Residue replacements in a minibinder against GemA

The starting design was a helical minibinder of 93 residues, modelled against the regulatory protein GemA from an unclassified Prosthecochloris. The target sequence may represent just one domain of that protein. All structures and binding effects described here are model predictions, and experiments might show something different.

Target sequence: MKSTKEQRKQIKIRQKMMGMSESDYRAFLSGWDVGSCTEMSREQAGEAIAALDKQMLSYGICSKGVEFWASAPGNLKTRYDDLLPRDACFATPAQLRYLEKLWVQVTRQKTWVRAMDAFKAFLQNRFHVGDILWVKREDVGKIANVLKVMQDEEVTKPG

Starting binder sequence: SAEERELADIAEQVVDDGNSDMLSAMNDAEIRVLIEYMLGQLPPDERAEEQRQVDRILDDARRRGGYSRADYERLAEILARIAARVDELRRRR

Structure prediction before any mutation:
């Protein structure tokens, strides 16, 4: 019949984890002709949870817990846009978000803040770049490849 | 232009990425700009079919309030096909 309290909690948690704005959330719900998750049936709420899980998988979020995403910025899709306009030798905001996404997939840190501190250390130690803001456009591919190799190693390790 | 070179670099990254991580880091506005750039490189008679496939994906994603993993994968396949076709046309000339 109506969505359960637990289903509604799970939808709201996923909205927060994805940084979905209220307007994007309402647009998402309109796919079931409802204005709020309290108007959804149990079946509709299950479908919504599944749809949000698929979207989070495409971003690589599902490997992290609520603690990690609760500490993250509210909108990951606009991160670094404030750097514009930016010299052409530097990575674009989209490219910076890409590297950050790859790092999130390999880091073992429990919170966003700690994960970003570890990423800064990685960039400094491996690429001699003081912060993600200084990544050169020509180096994006190199950094991404290292992160992808690290991702493969983490998946294949027992511990 | 500098803008076109930037879009060409991003397009190459999207095509080379292999698992759609680049597209999924882009926002809707950035994706739409990249797609217009890529479609614009096709001859007009080849553009319409690709445009229809892309439009269906983008419209469905906007209705849902976001892109699914399948959306990103399908877009990446379409963009890779466009890039390959553009490269083929340039080599023949």
């Amino acid at each position: 019949m109506k969505s359960t309290k637990e289903q509604r909690k799970q939808i709201k948690i996923r909205q927060k984890m994805m940084g979905m704005s209220e307007s994007d959330y309402r647009a998402f719900l309109s796919g079931w002709d409802v204005g709020s998750c309290t108007e959804m049936s149990r079946e509709q709420a299950g479908e919504a949870i599944a749809a949000l899980d698929k979207q989070m998988l495409s971003y690589g979020i599902c490997s992290k817990g609520v603690e990690f995403w609760a500490s993250a910025p509210g909108n990951l899709k606009t991160r670094y846009d404030d750097l514009l306009p930016r010299d052409a030798c530097f990575a674009t905001p989209a490219q910076l978000r890409y590297l950050e996404k790859l790092w999130v997939q390999v880091t073992r840190q429990k919170t966003w803040v700690r994960a970003m501190d570890a990423f800064k250390a990685f960039l400094q130690n491996r690429f001699h770049v003081g912060d993600i803001l200084w990544v050169k456009r020509e180096d994006v591919g190199k950094i991404a490849n290292v992160l992808k190799v690290m991702q493969d190693e983490e998946v294949t390790k027992p511990g | 232009s500098a803008e076109e070179r930037e879009l060409a670099d991003i397009a190459e990254q999207v095509v080379d990425d292999g698992n759609s991580d680049m597209l999924s880091a882009m926002n809707d506005a950035e994706i739409r700009v990249l797609i217009e750039y890529m479609l614009g490189q096709l001859p007009p008679d080849e553009r319409a079919e690709e445009q229809r496939q892309v439009d269906r994906i983008l419209d469905d994603a906007r209705r849902r309030g976001g892109y699914s993993r399948a959306d990103y994968e399908r877009l990446a396949e379409i963009l890779a096909r466009i890039a390959a076709r553009v490269d083929e046309l340039r080599r023949r000339r």

The binder's first two helices met around target Tyr98, which lay against binder Asp17, Asp21, Met22 and Ala25. Acidic side chains surrounded this patch: binder Glu6, Asp17, Asp21 and Glu30 formed salt bridges with target Arg137, Lys148, Lys101 and Arg97, respectively. To one side, target Lys77 hydrogen-bonded to the binder's backbone at the end of helix 2 and to its Tyr72 in helix 5. Each variant was compared with the parent, meaning the best design up to that point.

The first variant carried Glu49→Arg, at a helix 4 position with no lasting contact with the target. Predicted binding was essentially unchanged, and the starting design remained the parent. The arginine found no partner on the target either, which probably explains why a charge reversal was tolerated.

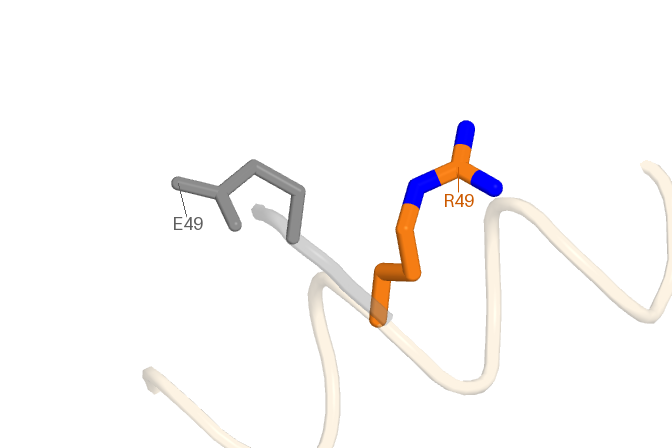
Glu49→Arg, with the old side chain gray and the new one orange; target residues, blue in these close-ups, are too distant to appear here. Each close-up shows one of several predicted models, with close polar atoms joined by dashes; some don't hold up in repeat predictions, and the text doesn't count them.

Ile10→His + Glu30→Asn changed an isoleucine that grazed target Thr92 and a glutamate that paired with target Arg97 while lying near the target's acidic Asp81. The variant came out far behind in the prediction and could not be placed reliably on the target. Asparagine cannot supply the charge for a salt bridge, and histidine is more polar than isoleucine, so either replacement could have been responsible.

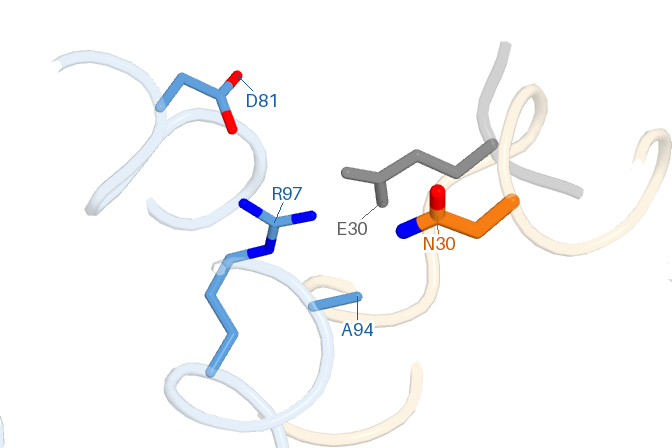
Glu30→Asn, laid onto the parent's pose, with target Asp81, Ala94 and Arg97.

In Gln13→Val + Glu30→Gln, the same glutamate was replaced along with a glutamine that lightly touched target Tyr98, Val140 and Gly141. Predicted binding was much weaker, with no dependable bound arrangement. Glutamine keeps glutamate's shape without its charge, which hints that the pairing with target Arg97 mattered, although valine's poor fit to helices offers another explanation.

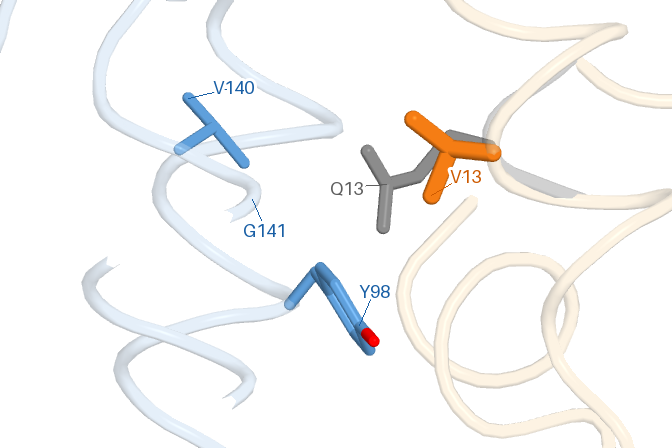
Gln13→Val, overlaid on the parent's pose, with target Tyr98, Val140 and Gly141.

Next came Ala25→Lys + Glu30→Arg. Both original residues engaged target Arg97, the glutamate by its salt bridge and the alanine by packing and a backbone hydrogen bond. The modelled interface deteriorated sharply, leaving the binder's position uncertain. Two new positive charges near an arginine would be expected to repel it, and lysine may also have been too long for the alanine's space.

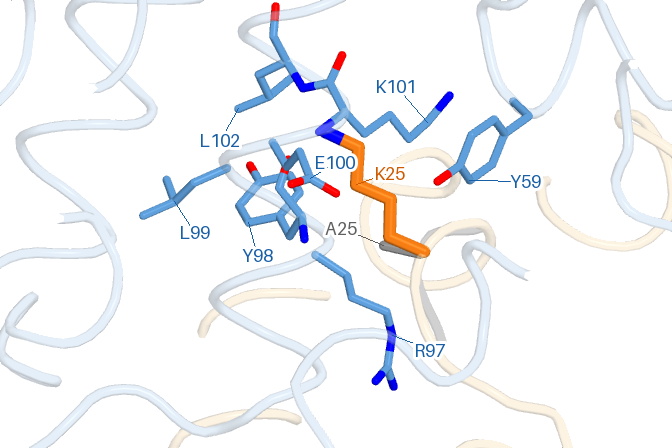
Ala25→Lys, laid onto the parent's pose, among target residues including Tyr59, Arg97, Tyr98 and Lys101.

Glu6→Ser + Met22→Val + Arg63→His + Gly66→Ser altered the partner of target Arg137, a methionine resting on target Ala94, Gln95 and Tyr98, and two residues outside the interface. Predicted binding was far weaker, and no convincing placement emerged. A lost salt bridge and valine's shorter reach are both plausible causes, but the effects could not be separated.

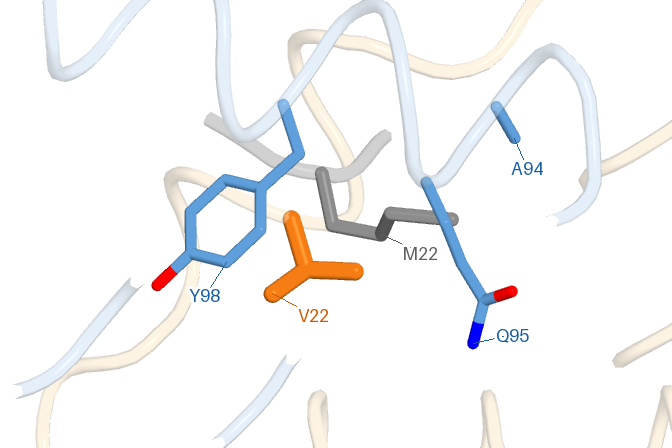
Met22→Val beside target Ala94, Gln95 and Tyr98.

Ile10→Glu changed only the helix 1 residue that brushed target Thr92. It fell far behind in the prediction, with no trustworthy bound structure. So light a contact does not account for so large a loss. Possibly a charge was costly where the approaching target would partly shield it from water.

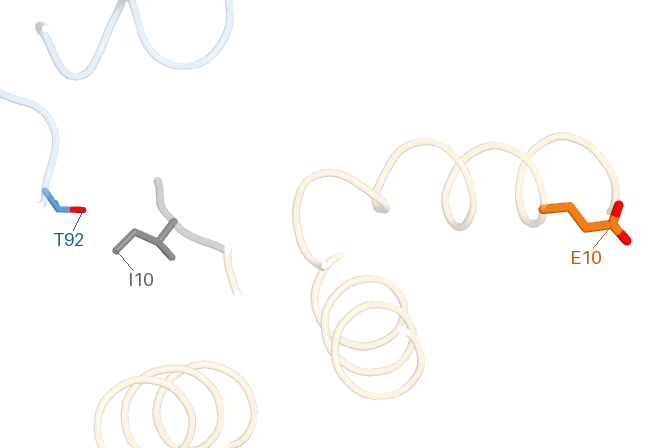
Ile10→Glu, superimposed on the parent's pose, near target Thr92.

In Ala25→Arg + Arg62→Lys + Arg64→Ala + Gly66→Asp, only the alanine had been in steady contact, tucked against target Arg97 and Tyr98. The modelled interface deteriorated severely, and the binder had no well-defined position. Suspicion falls on another long, positive side chain at position 25, though the other replacements could have disturbed helix 4 and the loop after it.

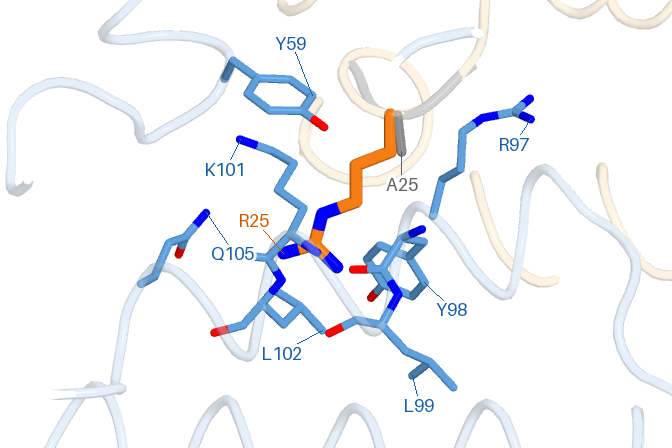
Ala25→Arg, laid onto the parent's pose, with target residues including Arg97, Tyr98, Lys101 and Gln105.

Asp17→Val + Asp21→Ser replaced both aspartates lying against target Tyr98. The first also hydrogen-bonded to that tyrosine and paired with target Lys148, while the second engaged target Lys101, Leu102 and Gln105. Predicted binding was much weaker. Binder Val17 made no persistent contact, Ser21 only skimmed the surface, and the salt bridge from binder Glu6 to target Arg137 disappeared too. That distant loss suggests that one or both aspartates helped to seat helix 1.

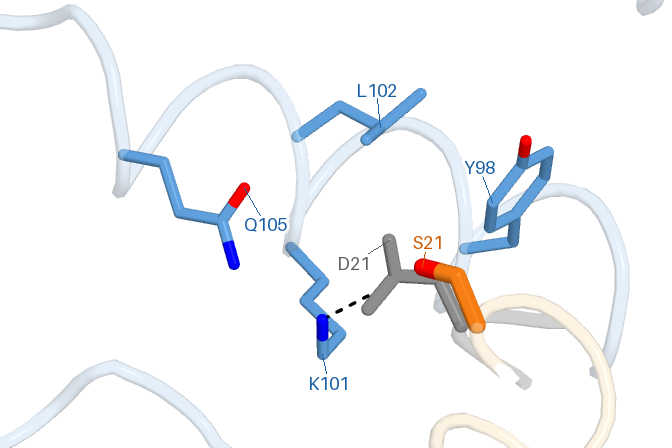
Asp21→Ser with target Tyr98, Lys101, Leu102 and Gln105.

Met22→Ile + Arg69→Lys exchanged the methionine spanning target Ala94, Gln95 and Tyr98 and a helix 5 arginine resting on target Ser58. This variant came out behind in the prediction. The lysine kept the contact with target Ser58, whereas the isoleucine reached only target Tyr98. Reduced packing by the branched side chain therefore seems the likelier cause.

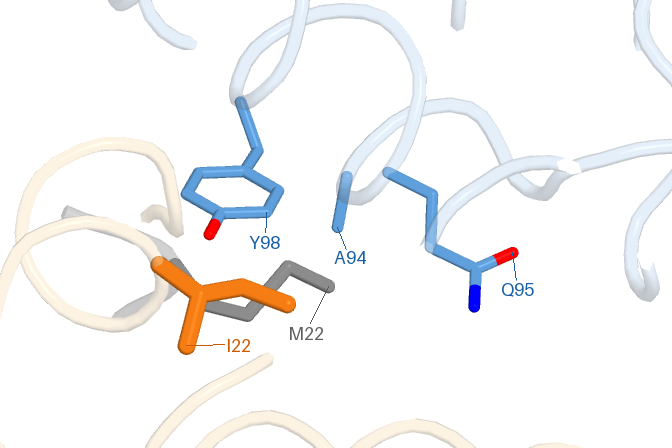
Met22→Ile with target Ala94, Gln95 and Tyr98.

Ile10→Val, still made on the starting design, trimmed one carbon from the side chain grazing target Thr92. Predicted binding was stronger, and this variant became the parent. Valine touched the threonine just as lightly, so its contacts do not explain the gain. Unlike histidine and glutamate, it did keep the position nonpolar.

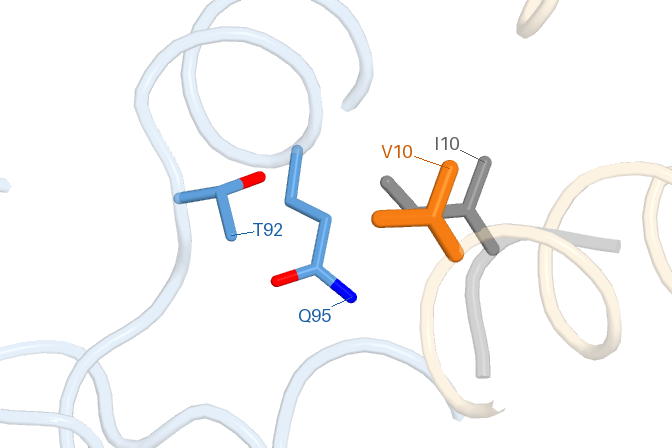
Ile10→Val near target Thr92 and Gln95.

Glu6→Ala + Val10→Ile + Gln13→Asn + Asn27→Arg followed. In the parent, binder Glu6 paired with target Arg137, Val10 brushed target Thr92, Gln13 lay against target Tyr98 and Val140, and the loop residue Asn27 skimmed target Lys77, Asp81 and Arg97. The modelled interface improved, and all four replacements were carried forward, including the return to isoleucine.

Binder Ile10 now packed against target Gln95, to which the new asparagine hydrogen-bonded. Binder Arg27 lay along target Lys77 and formed a salt bridge with target Asp81, despite the like charge of target Arg97 nearby. Binder Ala6 kept only faint contacts. Together the gains apparently outweighed the lost salt bridge, but no single replacement can take the credit.

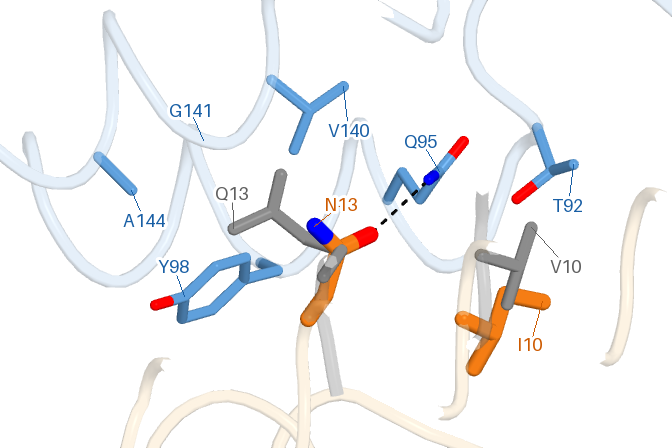
Gln13→Asn + Val10→Ile with target residues including Thr92, Gln95, Tyr98 and Val140.

Asp17→Gly removed a side chain that packed against and hydrogen-bonded to target Tyr98 and paired with target Lys148. Predicted binding was far weaker, with no reliable docked position. This single replacement showed that position 17 mattered in its own right. Glycine gives up those side-chain interactions and may also have loosened helix 1.

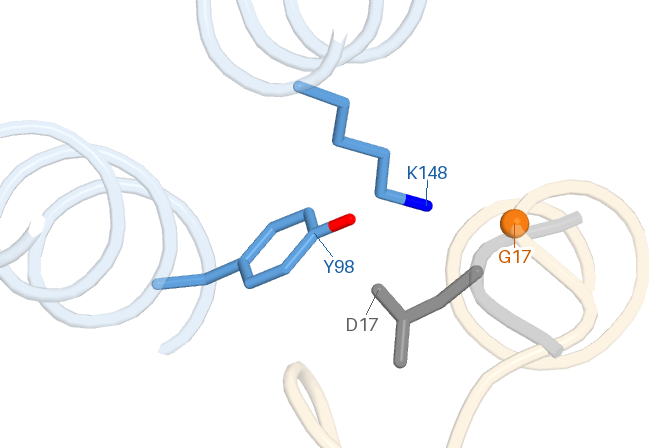
Asp17→Gly, laid onto the parent's pose, with target Tyr98 and Lys148.

Ala76→Gly changed a helix 5 residue that did not consistently touch the target. It finished about level in the prediction and was not kept. The glycine also stayed clear of the target, and any added flexibility seems to have mattered little there.

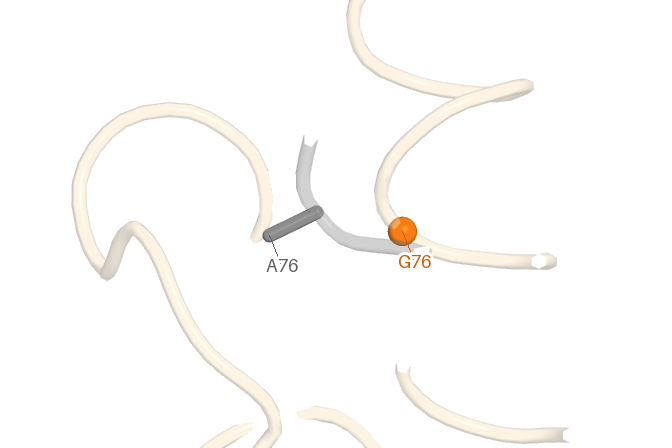
Ala76→Gly, with no target residue near enough to be drawn.

Asn13→Ser + Asp17→Glu + Ser24→Thr + Ala25→Ile altered residues that hydrogen-bonded, in turn, to the target's Gln95, its Tyr98 and Lys148, its Lys77 and Lys101, and its Arg97. The modelled interface deteriorated greatly, and the binder's placement became doubtful. Each replacement kept its broad chemical class but changed size, so misaligned hydrogen bonds or crowding at position 25 may have been to blame.

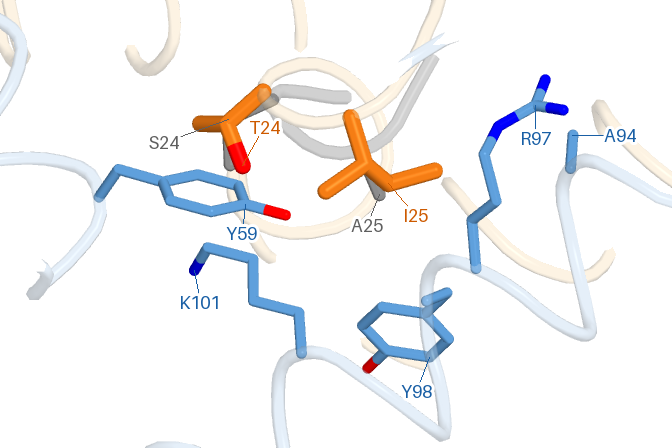
Ala25→Ile + Ser24→Thr with target Tyr59, Ala94, Arg97, Tyr98 and Lys101.

Ala25→Lys was then made alone, at the alanine nestled against target Arg97 and Tyr98. It came out far behind in the prediction, without a credible bound arrangement. Lysine was thus enough to do the damage even with binder Glu30 intact. Since the variants carrying arginine or uncharged isoleucine here also fared badly, lack of room is the simplest shared explanation, perhaps compounded by repulsion for the positive residues.

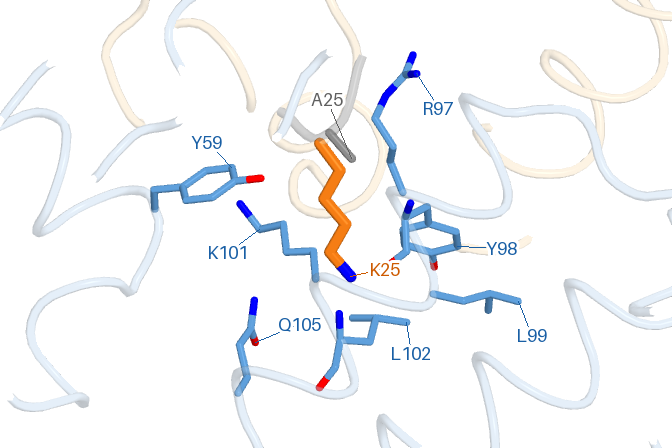
Ala25→Lys, overlaid on the parent's pose, with target residues including Tyr59, Arg97, Tyr98 and Lys101.

Arg69→Lys + Glu73→Leu changed two helix 5 residues, the arginine lying on target Ser58 and a glutamate with no regular target contact. Predicted binding was stronger, and both replacements passed into the new parent. The lysine still rested on the serine and the leucine remained out of steady contact, leaving no obvious reason for the gain. Leucine might have stabilized the helix, but it was never tested alone.

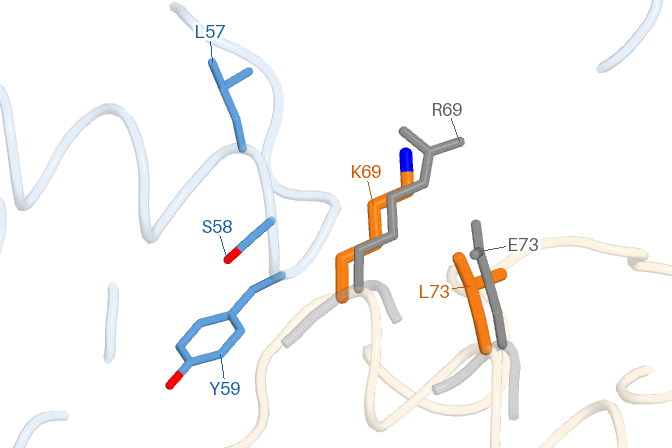
Arg69→Lys + Glu73→Leu with target Leu57, Ser58 and Tyr59.

Asp17→Gly was repeated on this parent, where the aspartate still packed against and hydrogen-bonded to target Tyr98 but lacked the salt bridge to target Lys148. Predicted binding was weaker, though the loss was smaller than before. The glycine only grazed those two residues, and binder Asp16 lost its backbone hydrogen bond to the lysine. This parent may have depended less on the aspartate, illustrating how the cost of a replacement can vary with its background.

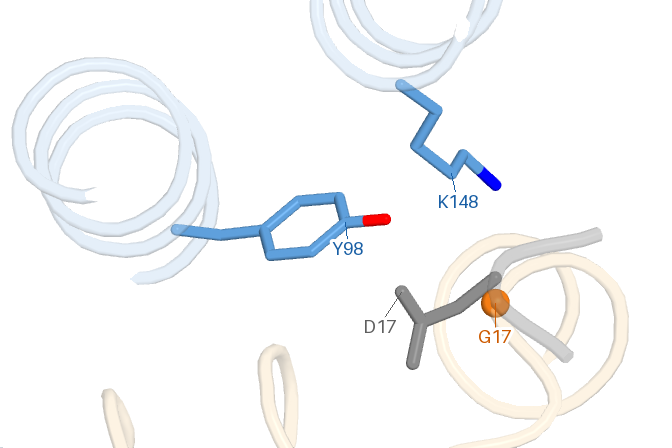
Asp17→Gly beside target Tyr98 and Lys148.

Ile10→Ala + Asp17→Glu + Met22→Gln + Gly65→Met changed the isoleucine on target Gln95, the aspartate on target Tyr98, the methionine touching both, and a loop glycine outside the interface. The variant fell far behind in the prediction and had no secure position on the target. Lost nonpolar packing at positions 10 and 22, or an overlong acid at 17, could each have contributed.

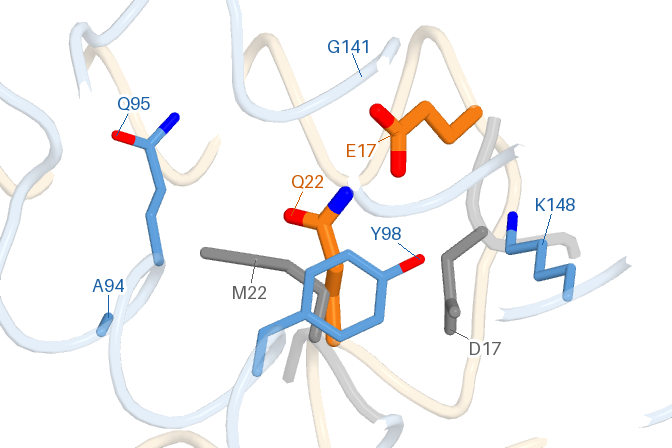
Met22→Gln + Asp17→Glu with target Ala94, Gln95, Tyr98, Gly141 and Lys148.

The best design overall was the parent that emerged from Arg69→Lys + Glu73→Leu. It differed from the start by Glu6→Ala + Gln13→Asn + Asn27→Arg + Arg69→Lys + Glu73→Leu. Its predicted binding was much stronger than the starting design's, and its interface was modelled with confidence.

Final binder sequence: SAEERALADIAENVVDDGNSDMLSAMRDAEIRVLIEYMLGQLPPDERAEEQRQVDRILDDARRRGGYSKADYLRLAEILARIAARVDELRRRR

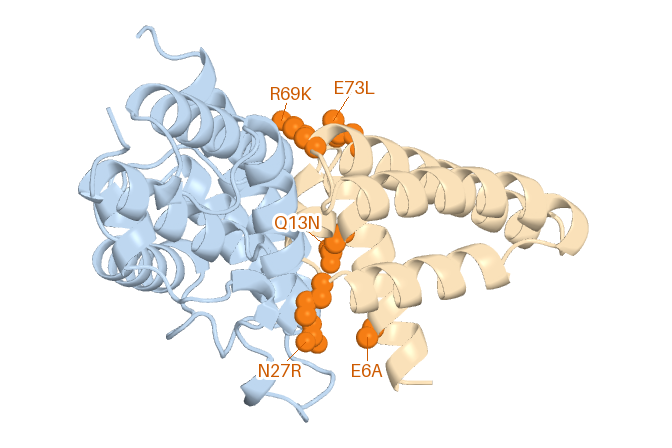
The final complex, with the target pale blue, the binder pale orange and the side chains that differ from the start as orange spheres.

The predictions favored a binder that fitted closely around target Tyr98, with an aspartate at position 17 to hydrogen-bond to it, a long, flexible methionine at 22 to reach across to target Ala94 and Gln95, and a small alanine at 25. Single replacements supported the choices at 17 and 25, while the case for methionine rested on combined ones. The same caution applies to binder Asp21, which hydrogen-bonded to target Gln105, and binder Glu30, which paired with target Arg97.

Around that core, the favored designs had valine or isoleucine at position 10. Binder Asn13 facing target Gln95 and binder Arg27 facing target Asp81 were favored as part of a group, as were binder Lys69 and Leu73 as a pair. Binder Tyr72 and the backbone at Met26 held target Lys77 in both the starting and final models, but neither residue was varied. The salt bridge from binder Glu6 could be spared when other contacts were gained. The predictions argued against histidine or glutamate at 10, a larger residue at 25 and loss of the aspartate at 17, and more tentatively against a branched or polar residue at 22 or removal of the negative charge at 21 or 30.